Scientist: The target is the IstB-like ATP-binding domain-containing protein from Escherichia coli: MMNHLYEQLTALKLTGFRDALKKQLAQPGTYQELGFEERLSLLTAEELTCRENRKAERLIKHARFRLNAELSKLDYRNNRGLDRALIRSLSQSRFT

The starting antibody Fv, with heavy (HC) and light (LC) chains each numbered sequentially, is: VH: EVQLQQSGTVLARPGTSVKMSCKASGYNIENFSIHWVKQRPGQGLEWIGSILYKINLLNYKQKFKGKAKLTAVTSASTAYMEVNSLTNEDSAVYYCTRRKGDKGFAYWGQGTLVTVSA VL: DIQMTQTTSSLSASLGDRVTIGCRASQDIYNNLNWYQQKPDGAVRLLIYYASNLQSGVPSRFSGSGSGTHFSLTISNLEQEDIGTYFCHQHSLFIGTFGSGTKLEIK

Predicted complex (target, then binder):
């Protein structure tokens, strides 16, 4: 019965809610004086927090991907043009 | 034991604000909601709103949105309600209260009397 | 919002009487109805939860009944300490509504 509920929560993509529910049920002493509304509100808040964390992680990955792409372009330029320009600049200061 | 201790009587002028407190003892308020209730002289009880302050989840009766502001400070075990733009209609006793499980409001503060006069 | 109606605003009765206070909800609230007593000094206490369950420490002469939209609080063998105002309260997620109250006086 609880396994079926956890499967339903997973299928609904409420994994933060599911994991928070498991924690509450494992700690009945902590939650025994809370009413249903408080317990439910804490579960939904955890799901929202999990969604914001996943969103932030995707945005960080996207920013890192863009940064790595720009660094790859810079590394390509350093191997072909920028490195030659730097070497040429250093060589000119030595000969002059 | 669970106790809710409210701040004392306030005499205020119209157009000002009042901030009252509800100090909890006998439990950790972090995971609980605190509810606020208004009672004008000779009138019934009127629910204002609630705060579950661990997650700053606020619920207000529509007529009190923008009028009342609920906050809480966990380290002080204290919930607060601020009522702004005071008028004579805000003269009332204000209670804080907490549920016991699903049984309804089992714990009540003693009330804070607010009197608004020119 | 759910409206809670207590049509009797005040009620006078004699010691030892059996009194009944009514409360009506504007929609089906099942058994999600509580009763509160407010003493003349302003102190409020929970009497009945889930329509018919007696709160700990409340005398057994108090009882609640009803479901759906019609509810009642009964006080048997009325005592002097029962003077006060009685409120029904509909419990719902985040938003609850009090009835207007019924003031009980002893003749």
């Amino acid at each position: 019965m609880m396994n079926h509920l956890y499967e339903q929560l997973t299928a609904l993509k409420l994994t933060g809610f599911r994991d928070a529910l498991k924690k509450q049920l494992a700690q009945p002493g902590t939650y025994q004086e809370l009413g249903f509304e408080e317990r439910l509100s804490l579960l939904t808040a955890e799901e929202l927090t999990c969604r914001e964390n996943r969103k932030a992680e995707r945005l960080i990955k996207h920013a890192r991907f863009r940064l790595n792409a720009e660094l790859s372009k810079l590394d390509y330029r350093n191997n072909r043009g920028l490195d030659r320009a730097l070497i040429r600049s250093l060589s000119q200061s030595r000969f002059t | 034991e669970v106790q809710l201790q409210q701040s004392g009587t306030v005499l205020a002028r119209p157009g000002t604000s009042v901030k009252m407190s509800c100090k909890a003892s006998g439990y950790n308020i972090e995971n609980f909601s605190i509810h606020w209730v208004k009672q004008r002289p000779g009138q019934g009880l009127e629910w204002i709103g609630s705060i579950l302050y661990k997650i700053n989840l606020l619920n207000y009766k529509q007529k009190f949105k923008g009028k009342a502001k609920l906050t809480a400070v966990t380290s002080a075990s204290t919930a607060y309600m601020e009522v702004n733009s005071l008028t004579n209609e805000d003269s009332a006793v204000y209670y804080c209260t907490r549920r016991k499980g699903d049984k309804g409001f089992a714990y009540w503060g003693q009330g804070t009397l607010v009197t608004v006069s020119a | 919002d759910i409206q809670m109606t207590q049509t009797t605003s005040s009620l006078s009765a004699s010691l030892g009487d059996r009194v009944t206070i009514g409360c009506r909800a504007s929609q089906d609230i099942y058994n999600n109805l509580n009763w509160y007593q407010q003493k003349p000094d302003g102190a409020v206490r929970l009497l009945i939860y889930y329509a018919s369950n007696l709160q700990s420490g409340v005398p057994s002469r108090f009882s609640g009944s009803g479901s759906g939209t019609h509810f009642s609080l009964t006080i048997s063998n009325l005592e002097q300490e029962d003077i006060g105002t009685y409120f029904c309260h509909q419990h719902s997620l985040f938003i609850g509504t009090f009835g207007s109250g019924t003031k009980l006086e002893i003749k």

Colleague: All the structures and binding changes here are computed predictions, not measurements.

Scientist: Would HC R99K with HC D102K be worth keeping?

Colleague: No, predicted binding declines. Both lie in CDR-H3, where one swaps positive side chains and the other turns a negative charge positive. Neither the starting design nor this mutant is placed reliably on the target, so contacts can't explain the decline.

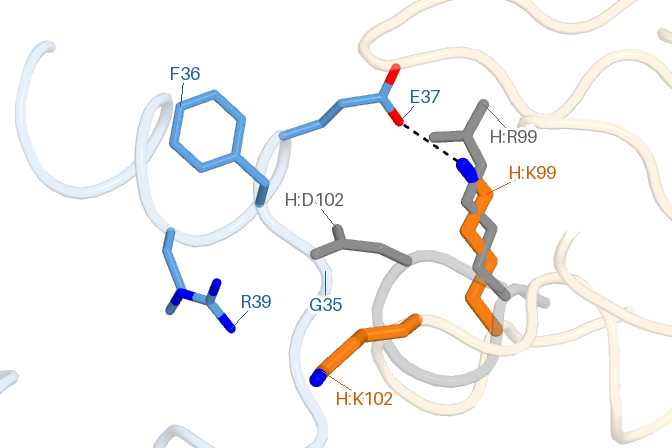
HC R99K and D102K near target Phe36, Glu37 and Arg39, with old side chains gray, new ones orange and target residues blue. Throughout, dashed lines are the polar contacts of just the one model drawn; some don't hold up in repeat predictions, and the text doesn't count them.

Scientist: Does the mutant with HC F32H and HC L52M bind more tightly than the starting design?

Colleague: Yes, it is predicted to, and it becomes the parent. A credible pose now appears. In CDR-H1, His32 rests against target Glu33 and Leu34, while Met52 in CDR-H2 lies against target Glu38, Ser41 and Leu42. A polar ring may suit that half-acidic, half-greasy spot better than phenylalanine, and methionine is flexible enough to follow a helix surface. I can't divide the credit between them.

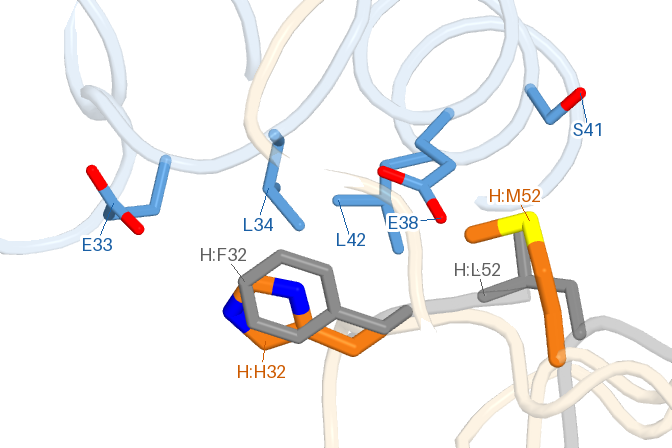
HC F32H and L52M with target Glu33, Leu34, Glu38, Ser41 and Leu42.

Scientist: Do HC R98N, HC R99Q and LC L93N together do anything to binding?

Colleague: Yes, they weaken it in the model. HC Arg98 forms a salt bridge with target Glu33, which the short, neutral asparagine loses. HC position 99 only grazes the target either way. In CDR-L3, the backbone hydrogen bond from position 93 to target Glu37 disappears, as does the bond from LC His91 to that glutamate. Loosening the hold on two acids probably accounts for the decline.

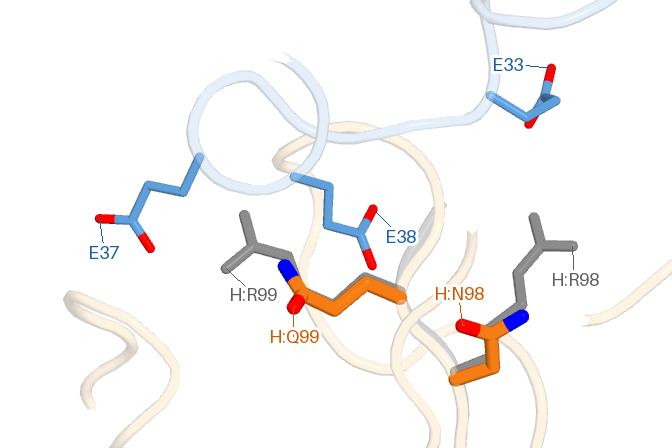
HC R98N and R99Q with target Glu33, Glu37 and Glu38.

Scientist: Would it pay to adopt HC H32F and HC S33A?

Colleague: No, computed binding falls. In the parent, HC His32 touches target Glu33 and Leu34, and HC Ser33 hydrogen-bonds to target Glu38 through both backbone and side chain. The mutant has no dependable pose. Alanine lacks the hydroxyl and phenylalanine lacks the ring nitrogens, so lost polarity at either site could be responsible.

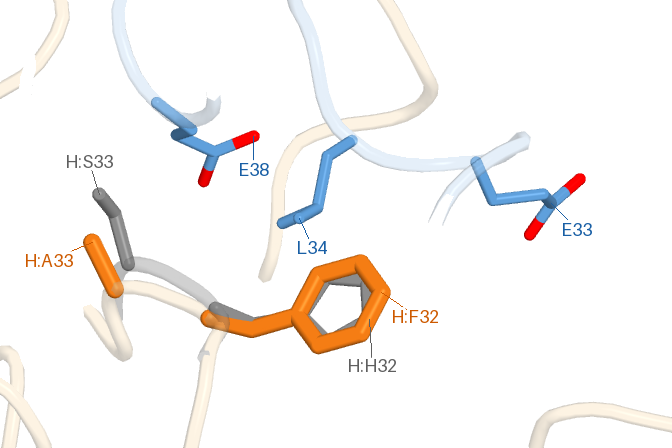
HC H32F and S33A with target Glu33, Leu34 and Glu38.

Scientist: With HC N31D and LC F94L, is binding tighter than the parent's?

Colleague: No, it is predicted to be far weaker, and the pose becomes uncertain. HC Asn31 sits against target Leu34 and Leu42, an unwelcoming place for aspartate's charge. LC Phe94 covers target Glu37 and Glu38 and bonds to Glu37 through its backbone. Leucine could keep that bond in principle, but offers no broad ring.

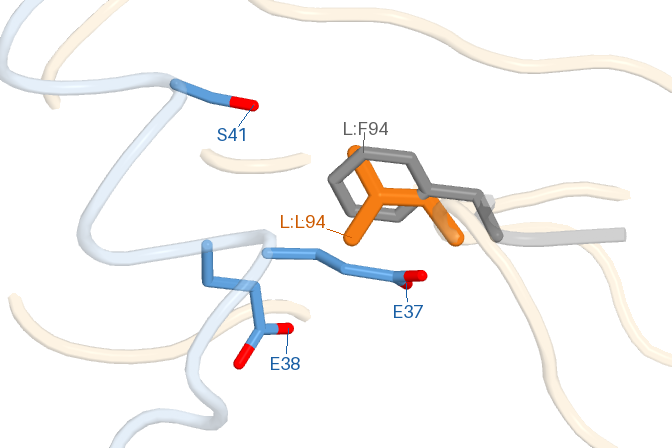
LC F94L with target Glu37, Glu38 and Ser41.

Scientist: Does HC I55S with LC F94Q affect binding?

Colleague: Yes, the prediction is much weaker, with no trustworthy pose. HC Ile55, in CDR-H2, leans on Ser41 and Ala45 of the target helix, and serine would offer little of that nonpolar surface. LC Phe94 again loses its ring. That suggests the ring matters, though each replacement comes with a second mutation.

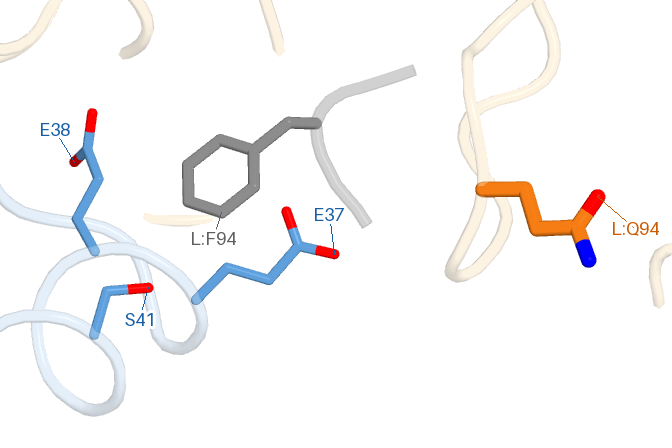
LC F94Q, laid onto the parent's pose, with target Glu37, Glu38 and Ser41.

Scientist: Are HC N31L and HC I34M worth keeping?

Colleague: Yes, predicted binding improves, so this is the new parent. Leu31 meets the same target residues as asparagine, Leu34 and Leu42, but now matches their hydrophobic character. HC position 34 has no consistent contact before or after. Elsewhere, HC Lys54 reaches target Leu42 and HC Lys100 gains a salt bridge to target Glu33, while HC Met52 leaves target Ser41. The leucine is the more obvious explanation, but Met34 could help indirectly.

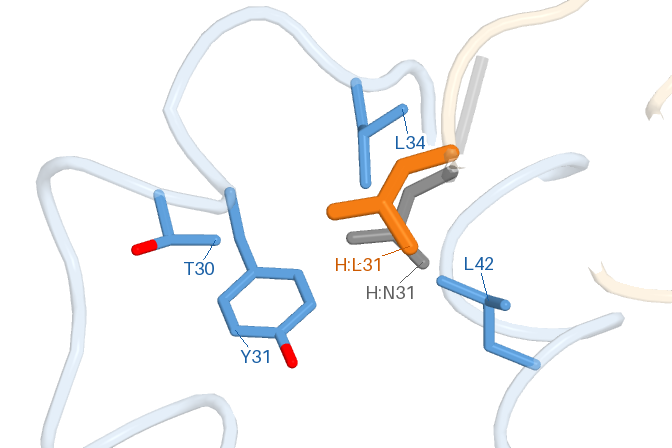
HC N31L with target Thr30, Tyr31, Leu34 and Leu42.

Scientist: Does the HC L31G, S33R and G101Y mutant bind more tightly?

Colleague: No, modelled binding is much weaker, and the antibody has no clear placement. Glycine removes the side chain facing the two target leucines. Arginine could complement target Glu38 in charge, but may be too long for the space Ser33 fills. HC Gly101, in CDR-H3, makes a backbone-to-backbone hydrogen bond with target Glu33, and I can't tell whether tyrosine itself disturbs that.

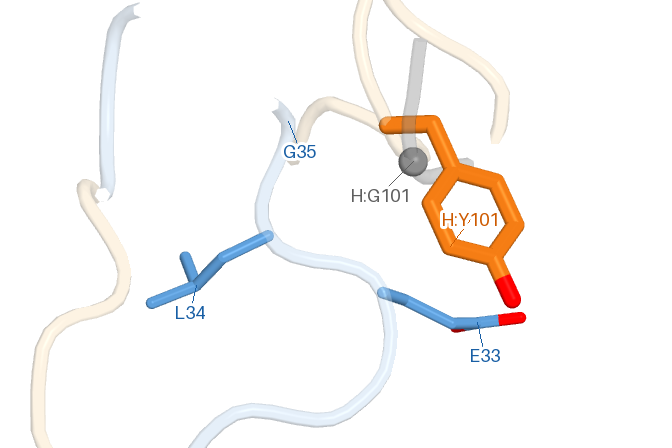
HC G101Y with target Glu33, Leu34 and Gly35.

Scientist: What do HC L31H and HC H32F do to binding, if anything?

Colleague: They weaken it greatly in the prediction, leaving no reliable pose. Histidine makes the partner of target Leu34 and Leu42 more polar, and phenylalanine makes the partner of target Glu33 less so. Each seems a poorer match than what it replaces.

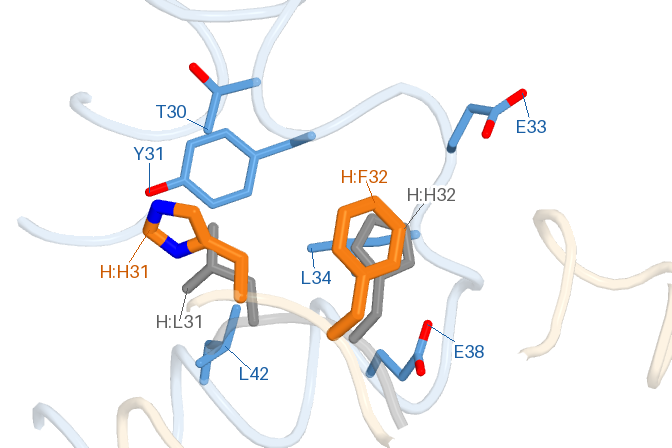
HC L31H and H32F with target Glu33, Leu34, Glu38 and Leu42.

Scientist: Would HC S33N, HC R98Y and LC H91R be worth adopting?

Colleague: No, computed binding drops sharply and the pose is unresolved. Each mutation alters a glutamate's partner: HC Ser33 bonds to target Glu38, HC Arg98 to target Glu33, and LC His91 to target Glu37. Tyrosine can't form the salt bridge. Asparagine and arginine can donate hydrogen bonds, but their different reach may not fit.

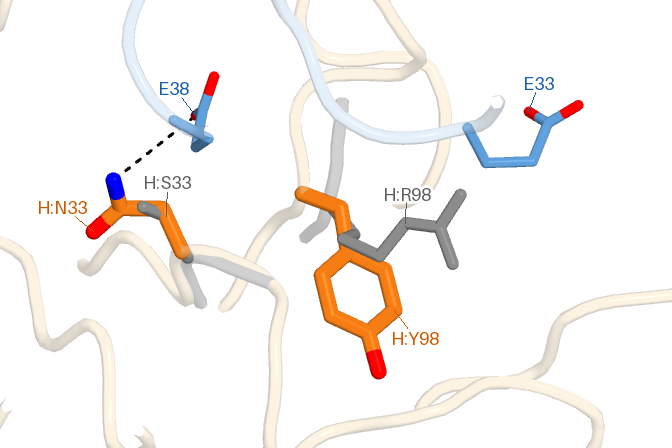
HC S33N and R98Y with target Glu33 and Glu38.

Scientist: Is binding any tighter with HC Y53K and LC G96S?

Colleague: Yes, it is predicted to be tighter, and both carry forward. Neither position, in CDR-H2 and CDR-L3 respectively, holds a steady contact before or after, so direct contacts don't explain it. Extra positive charge facing an acidic surface, or a less flexible light-chain loop, are only guesses.

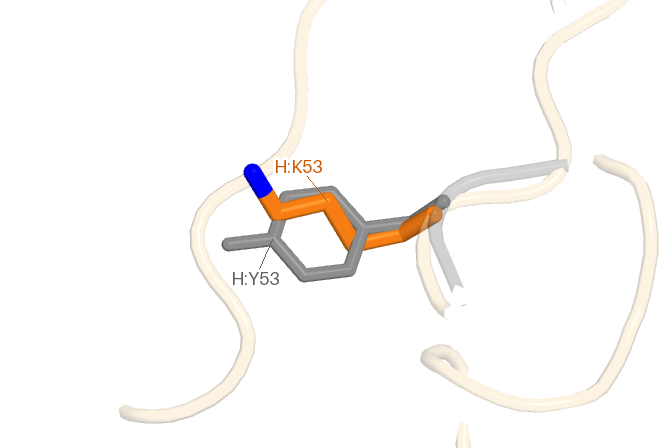
HC Y53K, with no target residue close enough to draw.

Scientist: Does combining HC L31R and HC G101L change binding?

Colleague: Yes, it is expected to weaken it substantially. Arg31 abandons target Leu34 and Leu42 and merely brushes target Thr30. Leu101 skims target Gln32 and Glu33 without glycine's backbone bond. HC Ser33 also loses its backbone bond to target Glu38, and HC Arg98 its salt bridge to target Glu33. A charge at the hydrophobic patch may unsettle the whole fit, though Leu101 could contribute.

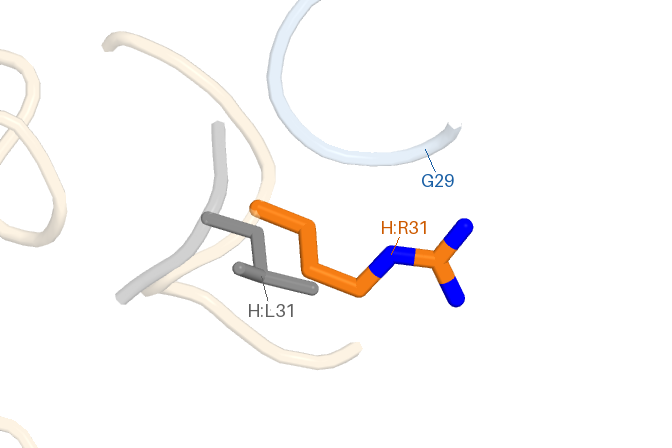
HC L31R near target Gly29, with the parent laid onto the mutant's pose.

Scientist: Should we keep HC G101P with LC S92Q?

Colleague: No, predicted binding declines steeply, with no convincing pose. Proline has no backbone NH and restricts the loop's shape, either of which could break the bond between HC Gly101 and target Glu33. LC Ser92 hardly reaches target Glu37, so I suspect the proline more.

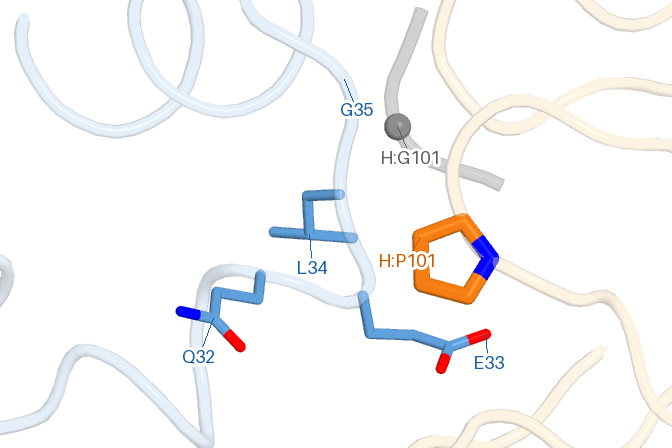
HC G101P with target Gln32, Glu33, Leu34 and Gly35.

Scientist: Does the LC S92E and L93D mutant bind more tightly than the parent?

Colleague: No, modelled binding is essentially unchanged, and the parent stays. LC position 92 remains marginal to target Glu37. Asp93 gives up leucine's packing against target Glu37 and Glu38 and puts a like charge near Glu37, yet keeps the backbone hydrogen bond to it. The backbone may matter more here than the side chain.

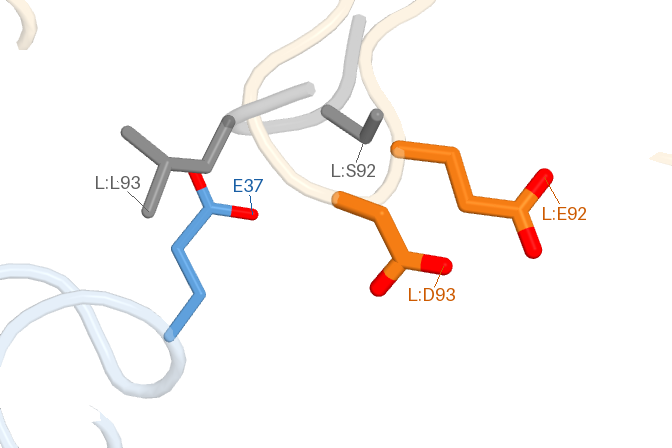
LC S92E and L93D near target Glu37, with the parent laid onto the mutant's pose.

Scientist: Do HC K100L, HC Y107V and LC S92R make a difference?

Colleague: Yes, they weaken predicted binding considerably. In CDR-H3, Leu100 still touches target Glu33 but lacks lysine's salt bridge, and Val107 loses both tyrosine's hydrogen bond and its packing against that glutamate. LC Arg92 stays at the fringe of target Glu37. Stripping two polar partners from Glu33 is the likely cost.

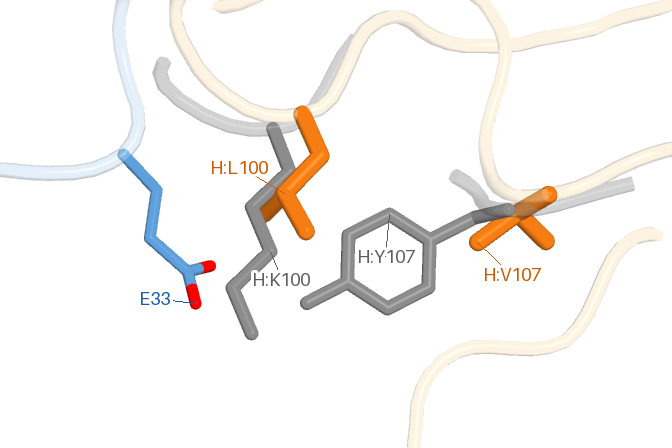
HC K100L and Y107V with target Glu33.

Scientist: Would HC L31I, S33G and Y107I be worth taking on?

Colleague: No, computed binding is far weaker, and the pose shifts. Ile31 leaves the target leucines and just grazes target Gly29 and Thr30. Gly33 trades serine's bonds to target Glu38 for a backbone bond to target Glu33, which Ile107 no longer contacts. CDR-H2 finds new contacts on target Tyr31 and Leu34, but HC Met52 loses target Glu38 and Leu42. The missing hydroxyls may let the antibody slip, and isoleucine's branching may fit position 31 poorly.

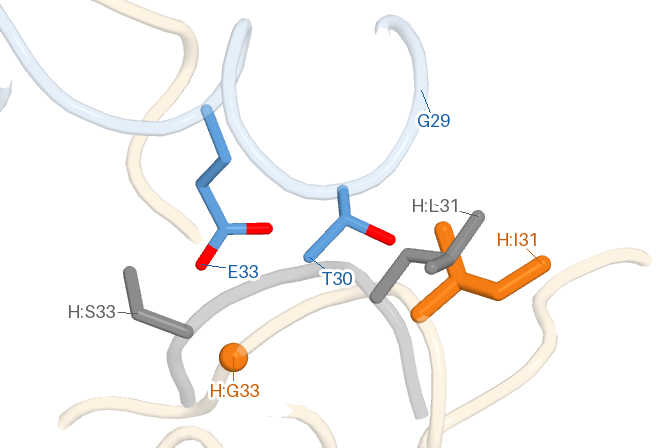
HC L31I and S33G near target Gly29, Thr30 and Glu33, with the parent laid onto the mutant's pose.

Scientist: Is binding tighter with HC S33V and HC R99Y?

Colleague: No, it is predicted to be much weaker, without a settled pose. Valine can't reproduce the hydroxyl bond from HC Ser33 to target Glu38. In this parent HC Arg99 forms a salt bridge with target Glu37, which tyrosine can't supply either. Either loss could be enough.

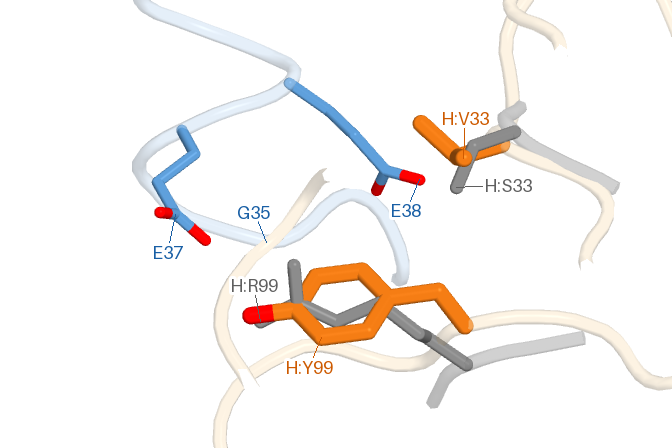
HC S33V and R99Y, laid onto the parent's pose, with target Gly35, Glu37 and Glu38.

Scientist: Do HC L31M, S33T and G101W do anything to binding?

Colleague: Yes, they strengthen it in the model, and all three are kept. Met31 retains target Leu34 and Leu42 and extends to target Thr30 and Tyr31. Thr33 keeps a side-chain hydrogen bond to target Glu38, though serine's backbone bond and packing go. Trp101 preserves the backbone bond to target Glu33 and adds packing on it and on Gln32. So position 101 can take a large residue, and the earlier tyrosine and leucine mutants may have suffered from their accompanying mutations. The wider packing plausibly helps, but no mutation is isolated.

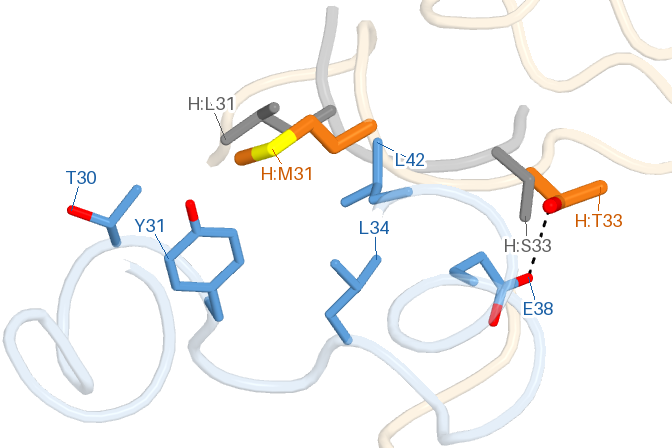
HC L31M and S33T with target Thr30, Tyr31, Leu34, Glu38 and Leu42.

Scientist: Which design is best overall?

Colleague: That last mutant, predicted to bind far better than the start, with moderate confidence in its interface. It carries HC N31M, F32H, S33T, I34M, L52M, Y53K and G101W, plus LC G96S.

Its sequence is: VH: EVQLQQSGTVLARPGTSVKMSCKASGYNIEMHTMHWVKQRPGQGLEWIGSIMKKINLLNYKQKFKGKAKLTAVTSASTAYMEVNSLTNEDSAVYYCTRRKWDKGFAYWGQGTLVTVSA VL: DIQMTQTTSSLSASLGDRVTIGCRASQDIYNNLNWYQQKPDGAVRLLIYYASNLQSGVPSRFSGSGSGTHFSLTISNLEQEDIGTYFCHQHSLFISTFGSGTKLEIK

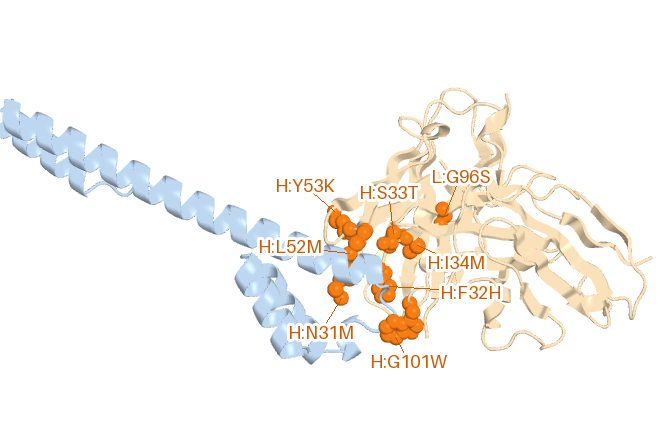
The final complex, with the target pale blue, the binder pale orange and side chains that differ from the start as orange spheres.

Scientist: What does this target want from a binder?

Colleague: The predictions favor positive charges and hydrogen-bond donors around three target glutamates. Glu33 takes HC Arg98, Lys100 and Tyr107, with HC His32 alongside and HC Trp101 adding packing and a backbone bond. Glu37 takes HC Arg99, LC His91 and the backbone of LC positions 93 and 94, with the Phe94 ring against it. Glu38 suits a small hydroxyl residue at HC position 33. Nearby, HC Asp102 bonds to the backbone of target Phe36.

They also favor nonpolar coverage: methionine or leucine at HC position 31 for target Leu34 and Leu42, HC Met52 against Leu42, and HC Ile55 against target Ser41 and Ala45.

They disfavor charge or glycine at HC position 31, phenylalanine at 32, losing the hydroxyl at 33, proline at 101, replacing LC Phe94, and removing the glutamates' charged or polar partners. Since every mutant combines mutations, each single-position preference remains an inference.